A tryptophan projects from a helix of bacterial 3-oxoacyl-[acyl-carrier protein] reductase, close to the edge of a β-strand. This helix and strand form the site for an 89-residue minibinder. All structures and binding effects described here are computed predictions, not experimental measurements.

Target sequence: MQLTRSLAVSWAKDGVLANCILPGWVDTPLTRQAREDMPHLDERVTARTPLGRWAKPEEMAGTALFLASPAARFVTGTMIPVDGGYLMRG

Starting binder sequence: GSQPAIIVFRDKNGNPIAEMIFKDINEKEEVVKRLAKFIENPDNPEFRPGGKISKEIKERIRRVFSKYPSPIDAAEYIYNRFMEQIKSQ

The predicted pose of the binder on its target:
Amino acid sequence: MQLTRSLAVSWAKDGVLANCILPGWVDTPLTRQAREDMPHLDERVTARTPLGRWAKPEEMAGTALFLASPAARFVTGTMIPVDGGYLMRG
Amino acid sequence: GSQPAIIVFRDKNGNPIAEMIFKDINEKEEVVKRLAKFIENPDNPEFRPGGKISKEIKERIRRVFSKYPSPIDAAEYIYNRFMEQIKSQ
Repeated sequence: MQLTRSLAVSWAKDGVLANCILPGWVDTPLTRQAREDMPHLDERVTARTPLGRWAKPEEMAGTALFLASPAARFVTGTMIPVDGGYLMRG
Repeated sequence: GSQPAIIVFRDKNGNPIAEMIFKDINEKEEVVKRLAKFIENPDNPEFRPGGKISKEIKERIRRVFSKYPSPIDAAEYIYNRFMEQIKSQ
């Protein structure tokens, strides 16, 4: 953590910010087709996602817009799950 | 299963530099290749709809990554940093 933070400070001095979004299960035409092909997929996703549902595609866009905005000028070198709690379930 | 990811580069003022969507961040070779392609040519429209970035932003990208022996070495560094954070949860 300390080393990673020191390197992120170096990039910030040159004005380049870099972040990563990890989407959860998103309701798209592709994943709708997958649910038709695999009947247990929907049940598994909804049971294993603490918010109990698939994400809407626009719910990824909000975090991306935040990271692109001046409001995120102190945010760099981070990974942000947008997954309804899926990653942290347990 | 695969792990989708979106890597987002912005300048300090919040202006977009690049947005890269990956089907599986664990596919190291493909992710590193695409990051290297961005470092070599950040104007490629695949990384940002709507055209070119400013000369100032291109110079900032070059300054950040010129301390590495090559674009592929810089890309591997970026990849390893993100994967370290993903795995350290």

The binder's first strand pairs with the target's strand from Leu17 to Ile21, while its second and third helices flank target Trp11. Every substitution is in the binder, and each variant is built on, and compared with, the best design so far.

The first variant changes two residues in the third helix: Phe82, which rests on target Ala18, Asn19 and Cys20, to Tyr, and Glu84, which grazes target Thr4, to Arg. The pair is predicted to be deleterious, and no reliable binding pose emerges. The added hydroxyl may be hard to bury against the strand, although Arg84 could also be responsible.

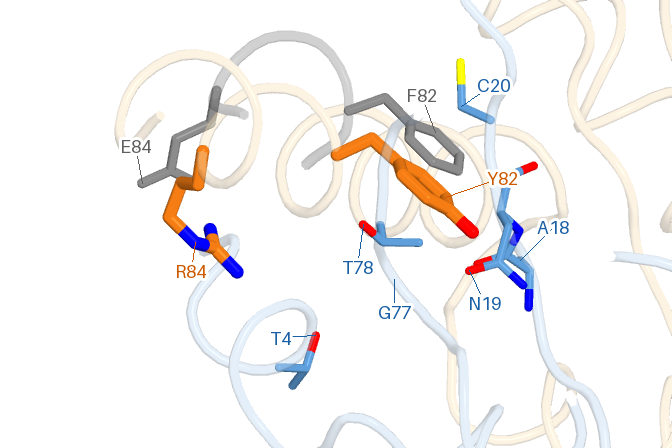
Phe82 to Tyr and Glu84 to Arg near target Thr4 and Ala18 to Cys20, with old side chains gray, new ones orange and target residues blue. The close-ups each come from a single predicted structure, whose polar contacts are dashed; a bond that most other predictions lack is treated as absent in the text.

Next come Ala5 to Trp, Phe9 to Ser and Gly14 to Gln. The phenylalanine lies against target Ala18, while the alanine and glycine only brush the target, near Leu22 and Pro70 respectively. The effect is predicted to be strongly deleterious. No convincing complex forms, perhaps because tryptophan crowds the paired strands or serine leaves a cavity.

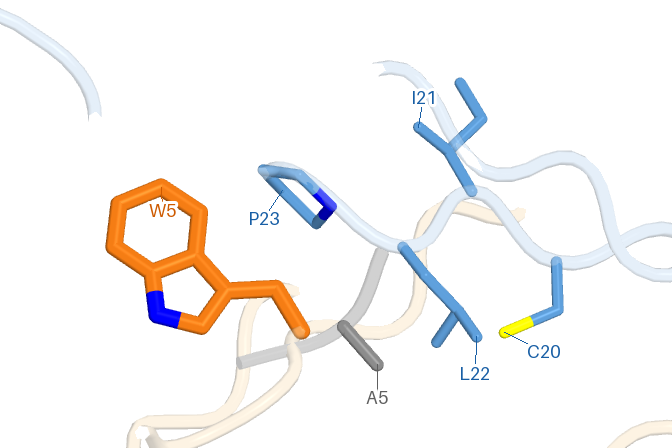
Ala5 to Trp, overlaid on the earlier pose beside target Cys20 to Pro23.

Gln3 and Pro4, in the opening loop, touch target Leu22 and Pro23, and Arg81 in the third helix skims target Leu7. Changing Gln3 to Asn, Pro4 to Leu and Arg81 to Leu is predicted to be neutral. Asn3 loses contact, Leu4 stays on target Pro23, and Leu81 reaches target Trp11, so gains and losses may cancel.

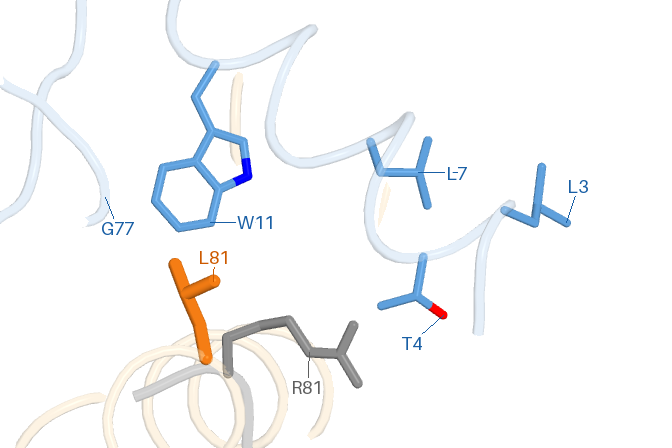
Arg81 to Leu near target Leu7, Trp11 and Gly77.

Gln85, in the third helix, hydrogen-bonds to the backbone of target Gly77 and leans on target Thr78. Gln85 to Glu alone is predicted to be neutral. Glutamate gives up the bond and makes only glancing contacts, suggesting that this bond contributes little.

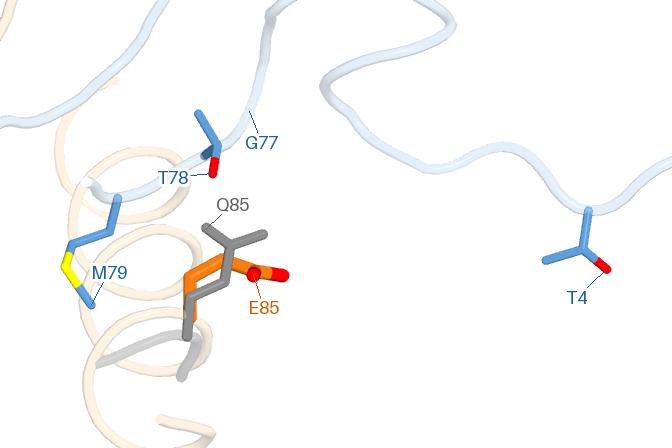
Gln85 to Glu beside target Gly77, Thr78 and Met79.

Another variant combines Val8 to Pro, Phe9 to Leu and Val64 to Ala. Val8 pairs backbones with target Asn19, Phe9 covers target Ala18, and Val64 in the second helix meets target Trp11, Asp14 and Val16. The combination is predicted to be strongly deleterious, leaving no dependable pose. Proline lacks the amide hydrogen used in strand pairing, a likely problem compounded by two smaller side chains.

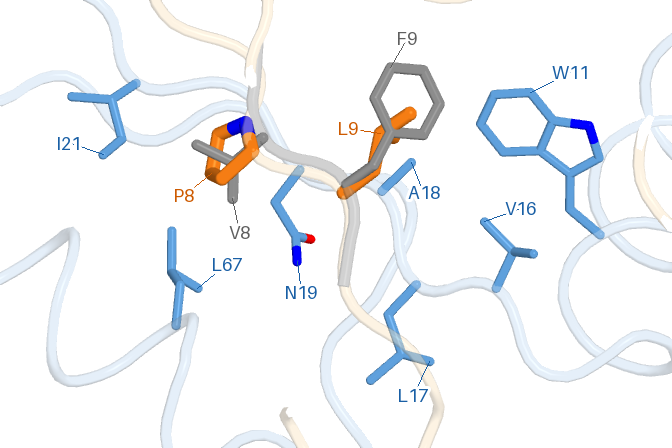
Val8 to Pro and Phe9 to Leu along target Val16 to Asn19.

At the same paired position, Val8 to Ile is tried with Gly14 to Asn, in the loop that skirts target Ala68 to Pro70. Together they are predicted to be beneficial. Ile8 keeps the backbone bond and reaches target Ala64 and Leu67, while Asn14 settles against target Pro70. Isoleucine suits a strand as valine does, and its extra carbon probably improves hydrophobic packing. Both substitutions are carried forward.

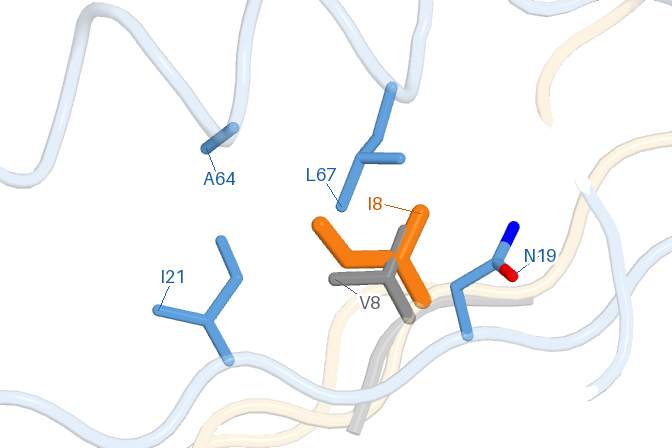
Val8 to Ile among target Asn19, Ile21, Ala64 and Leu67.

Ile6 pairs backbones with target Ile21, Phe9 sits on target Ala18, and Val64 adjoins target Trp11. Substituting Ile6 to Val, Phe9 to Trp and Val64 to His is predicted to be deleterious. Val6 stays paired, Trp9 adds target Val16, and His64 hydrogen-bonds to target Trp11 and Asp14, but binder Arg63 loses its salt bridge to that aspartate. The new bonds may not repay this loss and the burial of a polar ring.

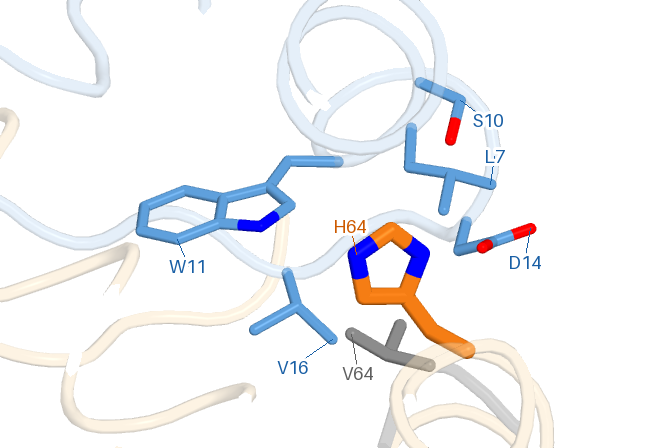
Val64 to His beside target Trp11, Asp14 and Val16.

The following variant carries Ala5 to Leu, Tyr79 to Trp and Arg81 to Trp. Ala5 lightly touches target Cys20 to Pro23, and the two helix residues have no stable target contact. This set is predicted to be strongly beneficial. Leu5 fits against target Cys20, Leu22 and Met79, and Trp81 against target Leu7, Cys20 and Gly77, while Trp79 makes no lasting contact. Filling the hydrophobic space around target Cys20 from two sides is a plausible explanation. All three are retained.

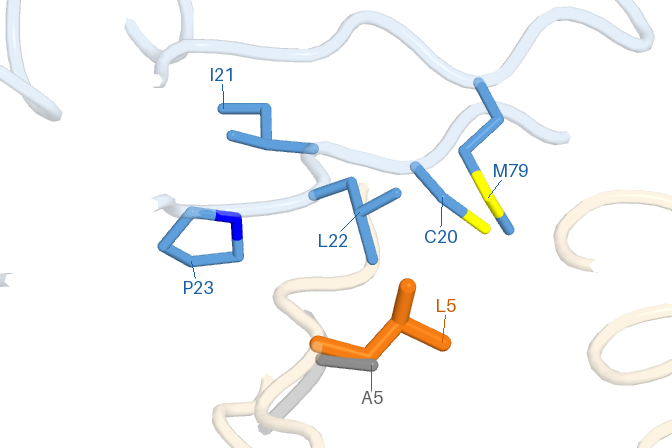
Ala5 to Leu facing target Cys20, Leu22 and Met79.

Arg60, in the second helix, hydrogen-bonds to the backbone of target Asp14 and lies across target Gly15 and Val16. By itself, Arg60 to Asp is predicted to be strongly deleterious. The short side chain barely reaches the target. It cannot donate the hydrogen bond, and its charge is probably repelled by target Asp14.

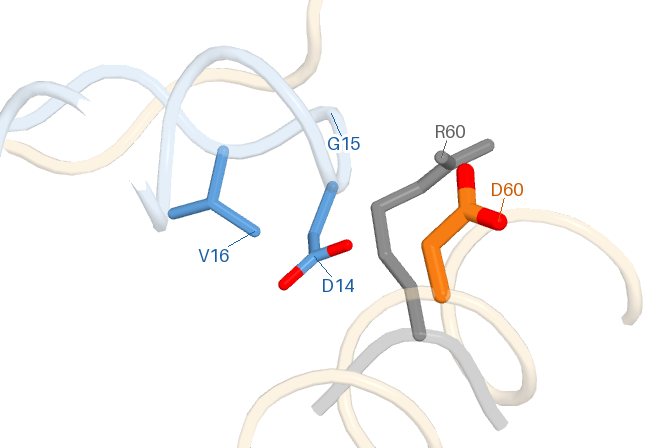
Arg60 to Asp near target Asp14, Gly15 and Val16.

Arg60 to Lys preserves the charge and is accompanied by Asn14 to Gly and Gln85 to Glu. Here Asn14 bonds to the backbone of target Ala68, and Gln85 touches target Met79. The variant is predicted to be deleterious. Glu85 keeps its contact, but Gly14 loses its bond, and Lys60 touches only target Gly15. Positive charge alone may not replace arginine's reach and hydrogen bonding, though its role is not isolated here.

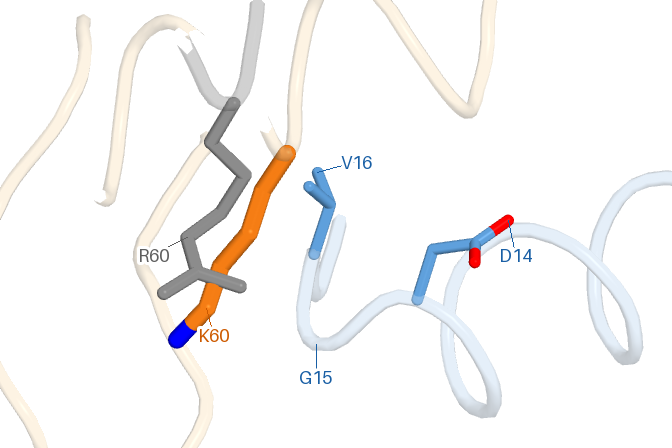
Arg60 to Lys near target Asp14, Gly15 and Val16.

Asp11 ends the first strand, just touching target Gly15 to Leu17, and the terminal Gln89 bonds to the backbone of target Met79. Asp11 to Met with Gln89 to Tyr is predicted to be strongly deleterious. Both new residues find packing partners, Met11 at target Gly15 and Tyr89 at target Met79, Pro81 and Leu87. However, residues 14 and 89 lose hydrogen bonds. Aspartate often stabilizes a turn, so its removal may disturb the adjoining loop.

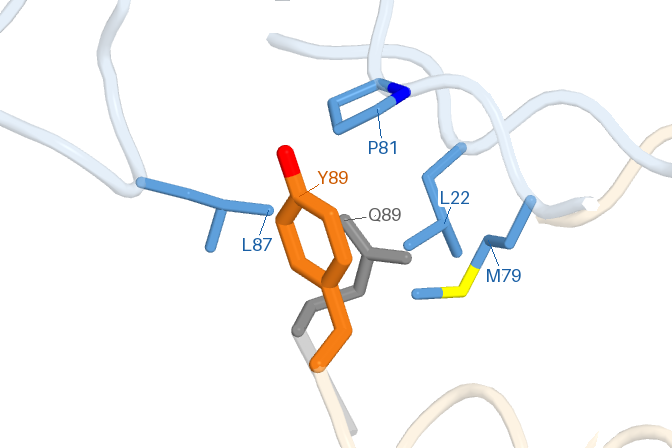
Gln89 to Tyr among target Leu22, Met79, Pro81 and Leu87.

Leu5 to Ala and Trp81 to Lys alter the two residues flanking target Cys20. These changes are predicted to be strongly deleterious. Ala5 makes only faint contacts, and Lys81 retains just target Leu7. Since Trp79 is still present, the result suggests that the earlier gain depends on Leu5, Trp81 or both.

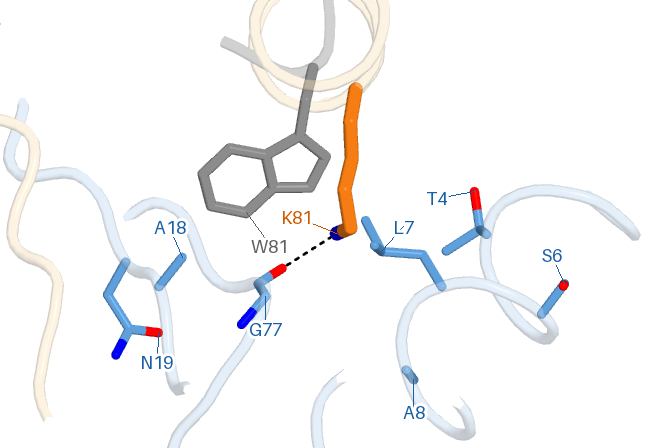
Trp81 to Lys near target Leu7, Ala18 and Gly77.

Ile57 lies in the second helix, with no steady contact with the target. The single substitution Ile57 to Ala is predicted to be beneficial. Alanine makes no contact either, but binder Ile61 now meets target Trp11 and Val16, and binder Ile8 gains target Ile21. The smaller residue may let the helix settle differently, an indirect effect that the contacts cannot establish. Ala57 is kept.

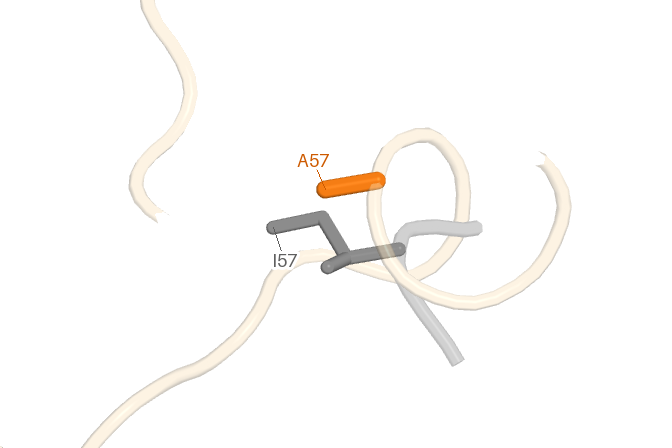
Ile57 to Ala, with no target residue close enough to be drawn.

Asp11 to Tyr is then combined with Ile17 to Val and Phe65 to Leu. Asp11 grazes the target's strand, Ile17 in the second strand touches target Val16, and Phe65 in the second helix abuts target Trp11. The result is predicted to be strongly deleterious. Tyr11 adds little, both smaller residues lose contact, and binder Arg60 loses its hydrogen bond. Thinner hydrophobic cover is one likely cause, and the missing aspartate may be another.

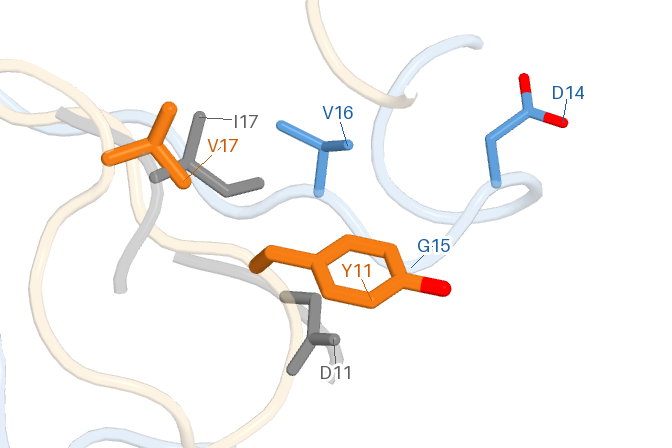
Asp11 to Tyr and Ile17 to Val near target Asp14, Gly15 and Val16.

In the third helix, Tyr77 rests on target Leu7. Tyr77 to Thr is predicted to be neutral. Threonine hardly reaches the leucine, but binder Ile78 and Trp81 also cover it, which may make the tyrosine ring dispensable.

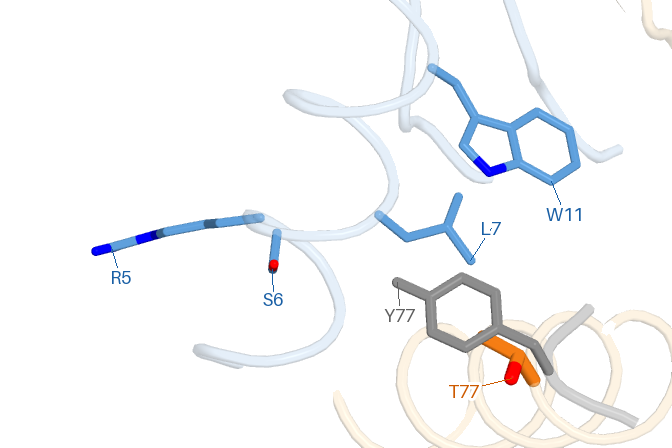
Tyr77 to Thr beside target Leu7 and Trp11.

On the first strand, Ile7 brushes target Asn19 and Cys20, and Phe9 now contacts both target Trp11 and Ala18. Ile7 to Gln with Phe9 to Tyr is predicted to be strongly deleterious. No trustworthy pose remains, possibly because both add polar groups to a face that needs to exclude water.

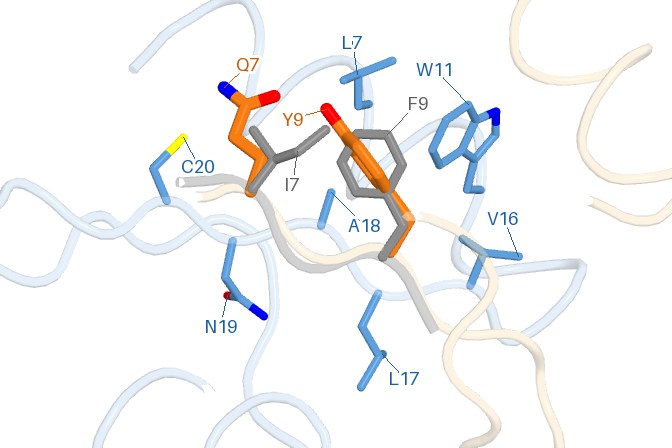
Ile7 to Gln and Phe9 to Tyr near target Trp11 and Ala18 to Cys20.

Arg10 pairs backbones with target Leu17 and bonds to target Ala68, Gln85 bonds to target Gly77, and Gln89 touches target Leu22 and Leu87. Arg10 to Lys, Gln85 to Arg and Gln89 to Lys are together predicted to be neutral. Lys10 stays paired and bonds to the backbone of target Leu67 and Ser69, Arg85 keeps its bond, and Lys89 finds the backbone of target Met79. Long, flexible hydrogen-bond donors appear interchangeable here.

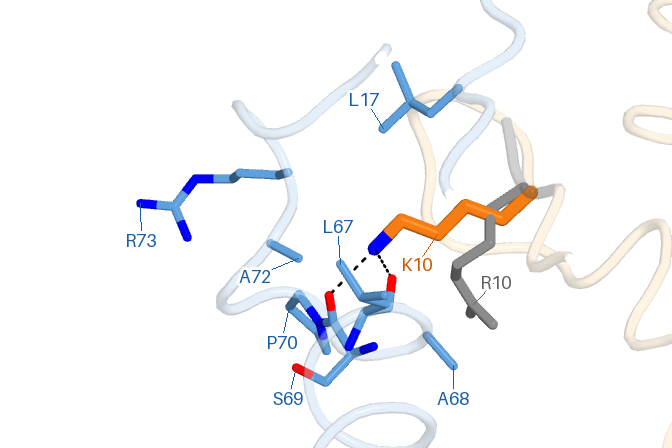
Arg10 to Lys near target Leu17 and Leu67 to Ser69.

Two loop substitutions follow: Asn14 to Gly, where the asparagine touches target Ser69 and Pro70, and Asn44 to Asp, away from the interface. The pair is predicted to be neutral. Gly14 barely meets the target, and Asp44 stays clear of it. This tolerance points toward Ile8 as the source of the gain it shared with Asn14, and toward Lys60 in the earlier variant that restored Gly14.

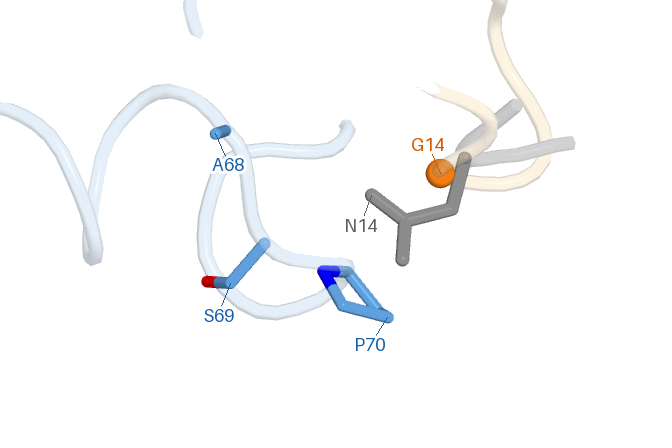
Asn14 to Gly beside target Ala68, Ser69 and Pro70.

Arg10 and Arg60 donate hydrogen bonds to the backbone of target Ala68 and Asp14, respectively, while Ile78 in the third helix spans target Leu7 and Trp11. Changing Arg10 to Gln, Arg60 to Gln and Ile78 to Thr is predicted to be strongly deleterious. Both side-chain bonds disappear, Thr78 loses target Leu7, and binder Ile61 and Tyr68 lose target Trp11. Weakened polar anchoring and looser packing probably both contribute.

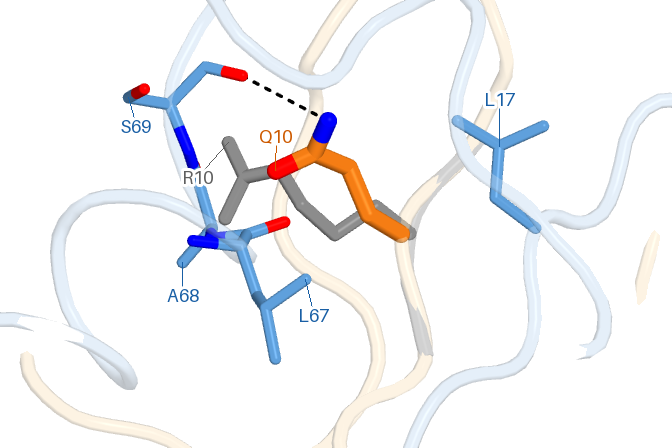
Arg10 to Gln near target Leu17 and Leu67 to Ser69.

The best design overall carries Ala5 to Leu, Val8 to Ile, Gly14 to Asn, Ile57 to Ala, Tyr79 to Trp and Arg81 to Trp. It is predicted to be a large improvement on the start, with a confidently modelled interface.

Final binder sequence: GSQPLIIIFRDKNNNPIAEMIFKDINEKEEVVKRLAKFIENPDNPEFRPGGKISKEAKERIRRVFSKYPSPIDAAEYIWNWFMEQIKSQ

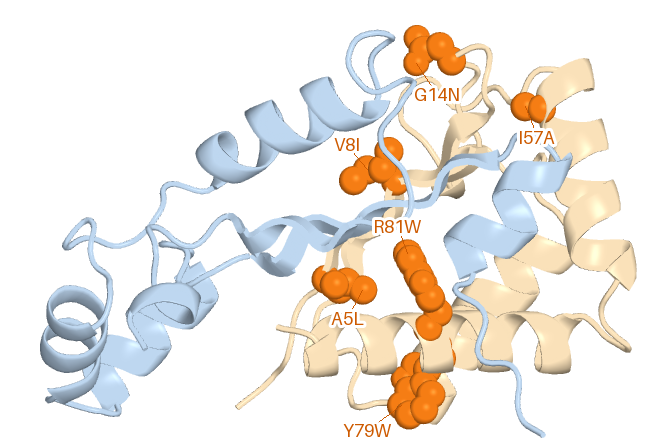
The final complex, with the target pale blue, the binder pale orange and side chains that differ from the start as orange spheres.

For this target, the predictions favor a strand paired through binder positions 6, 8 and 10 and surrounded by well-fitted hydrophobic side chains. Ile8 reaches toward target Leu67, Leu5 and Trp81 join Phe82 around target Cys20, and Phe9, Ile61, Val64, Phe65 and Ile78 enclose target Trp11. At the rim, they favor arginine at binder position 60, bonded to the backbone of target Asp14, and a long, basic residue at position 10. Binder positions 14, 77 and 85 are more permissive, and position 57 does better with alanine than isoleucine.

The predictions argue against an acid at position 60 and, less directly, against proline in the paired strand or smaller or more polar residues in the hydrophobic patches. Every variant that replaces binder Phe9 or Asp11 also fares worse, so both are best retained, although neither is tested alone.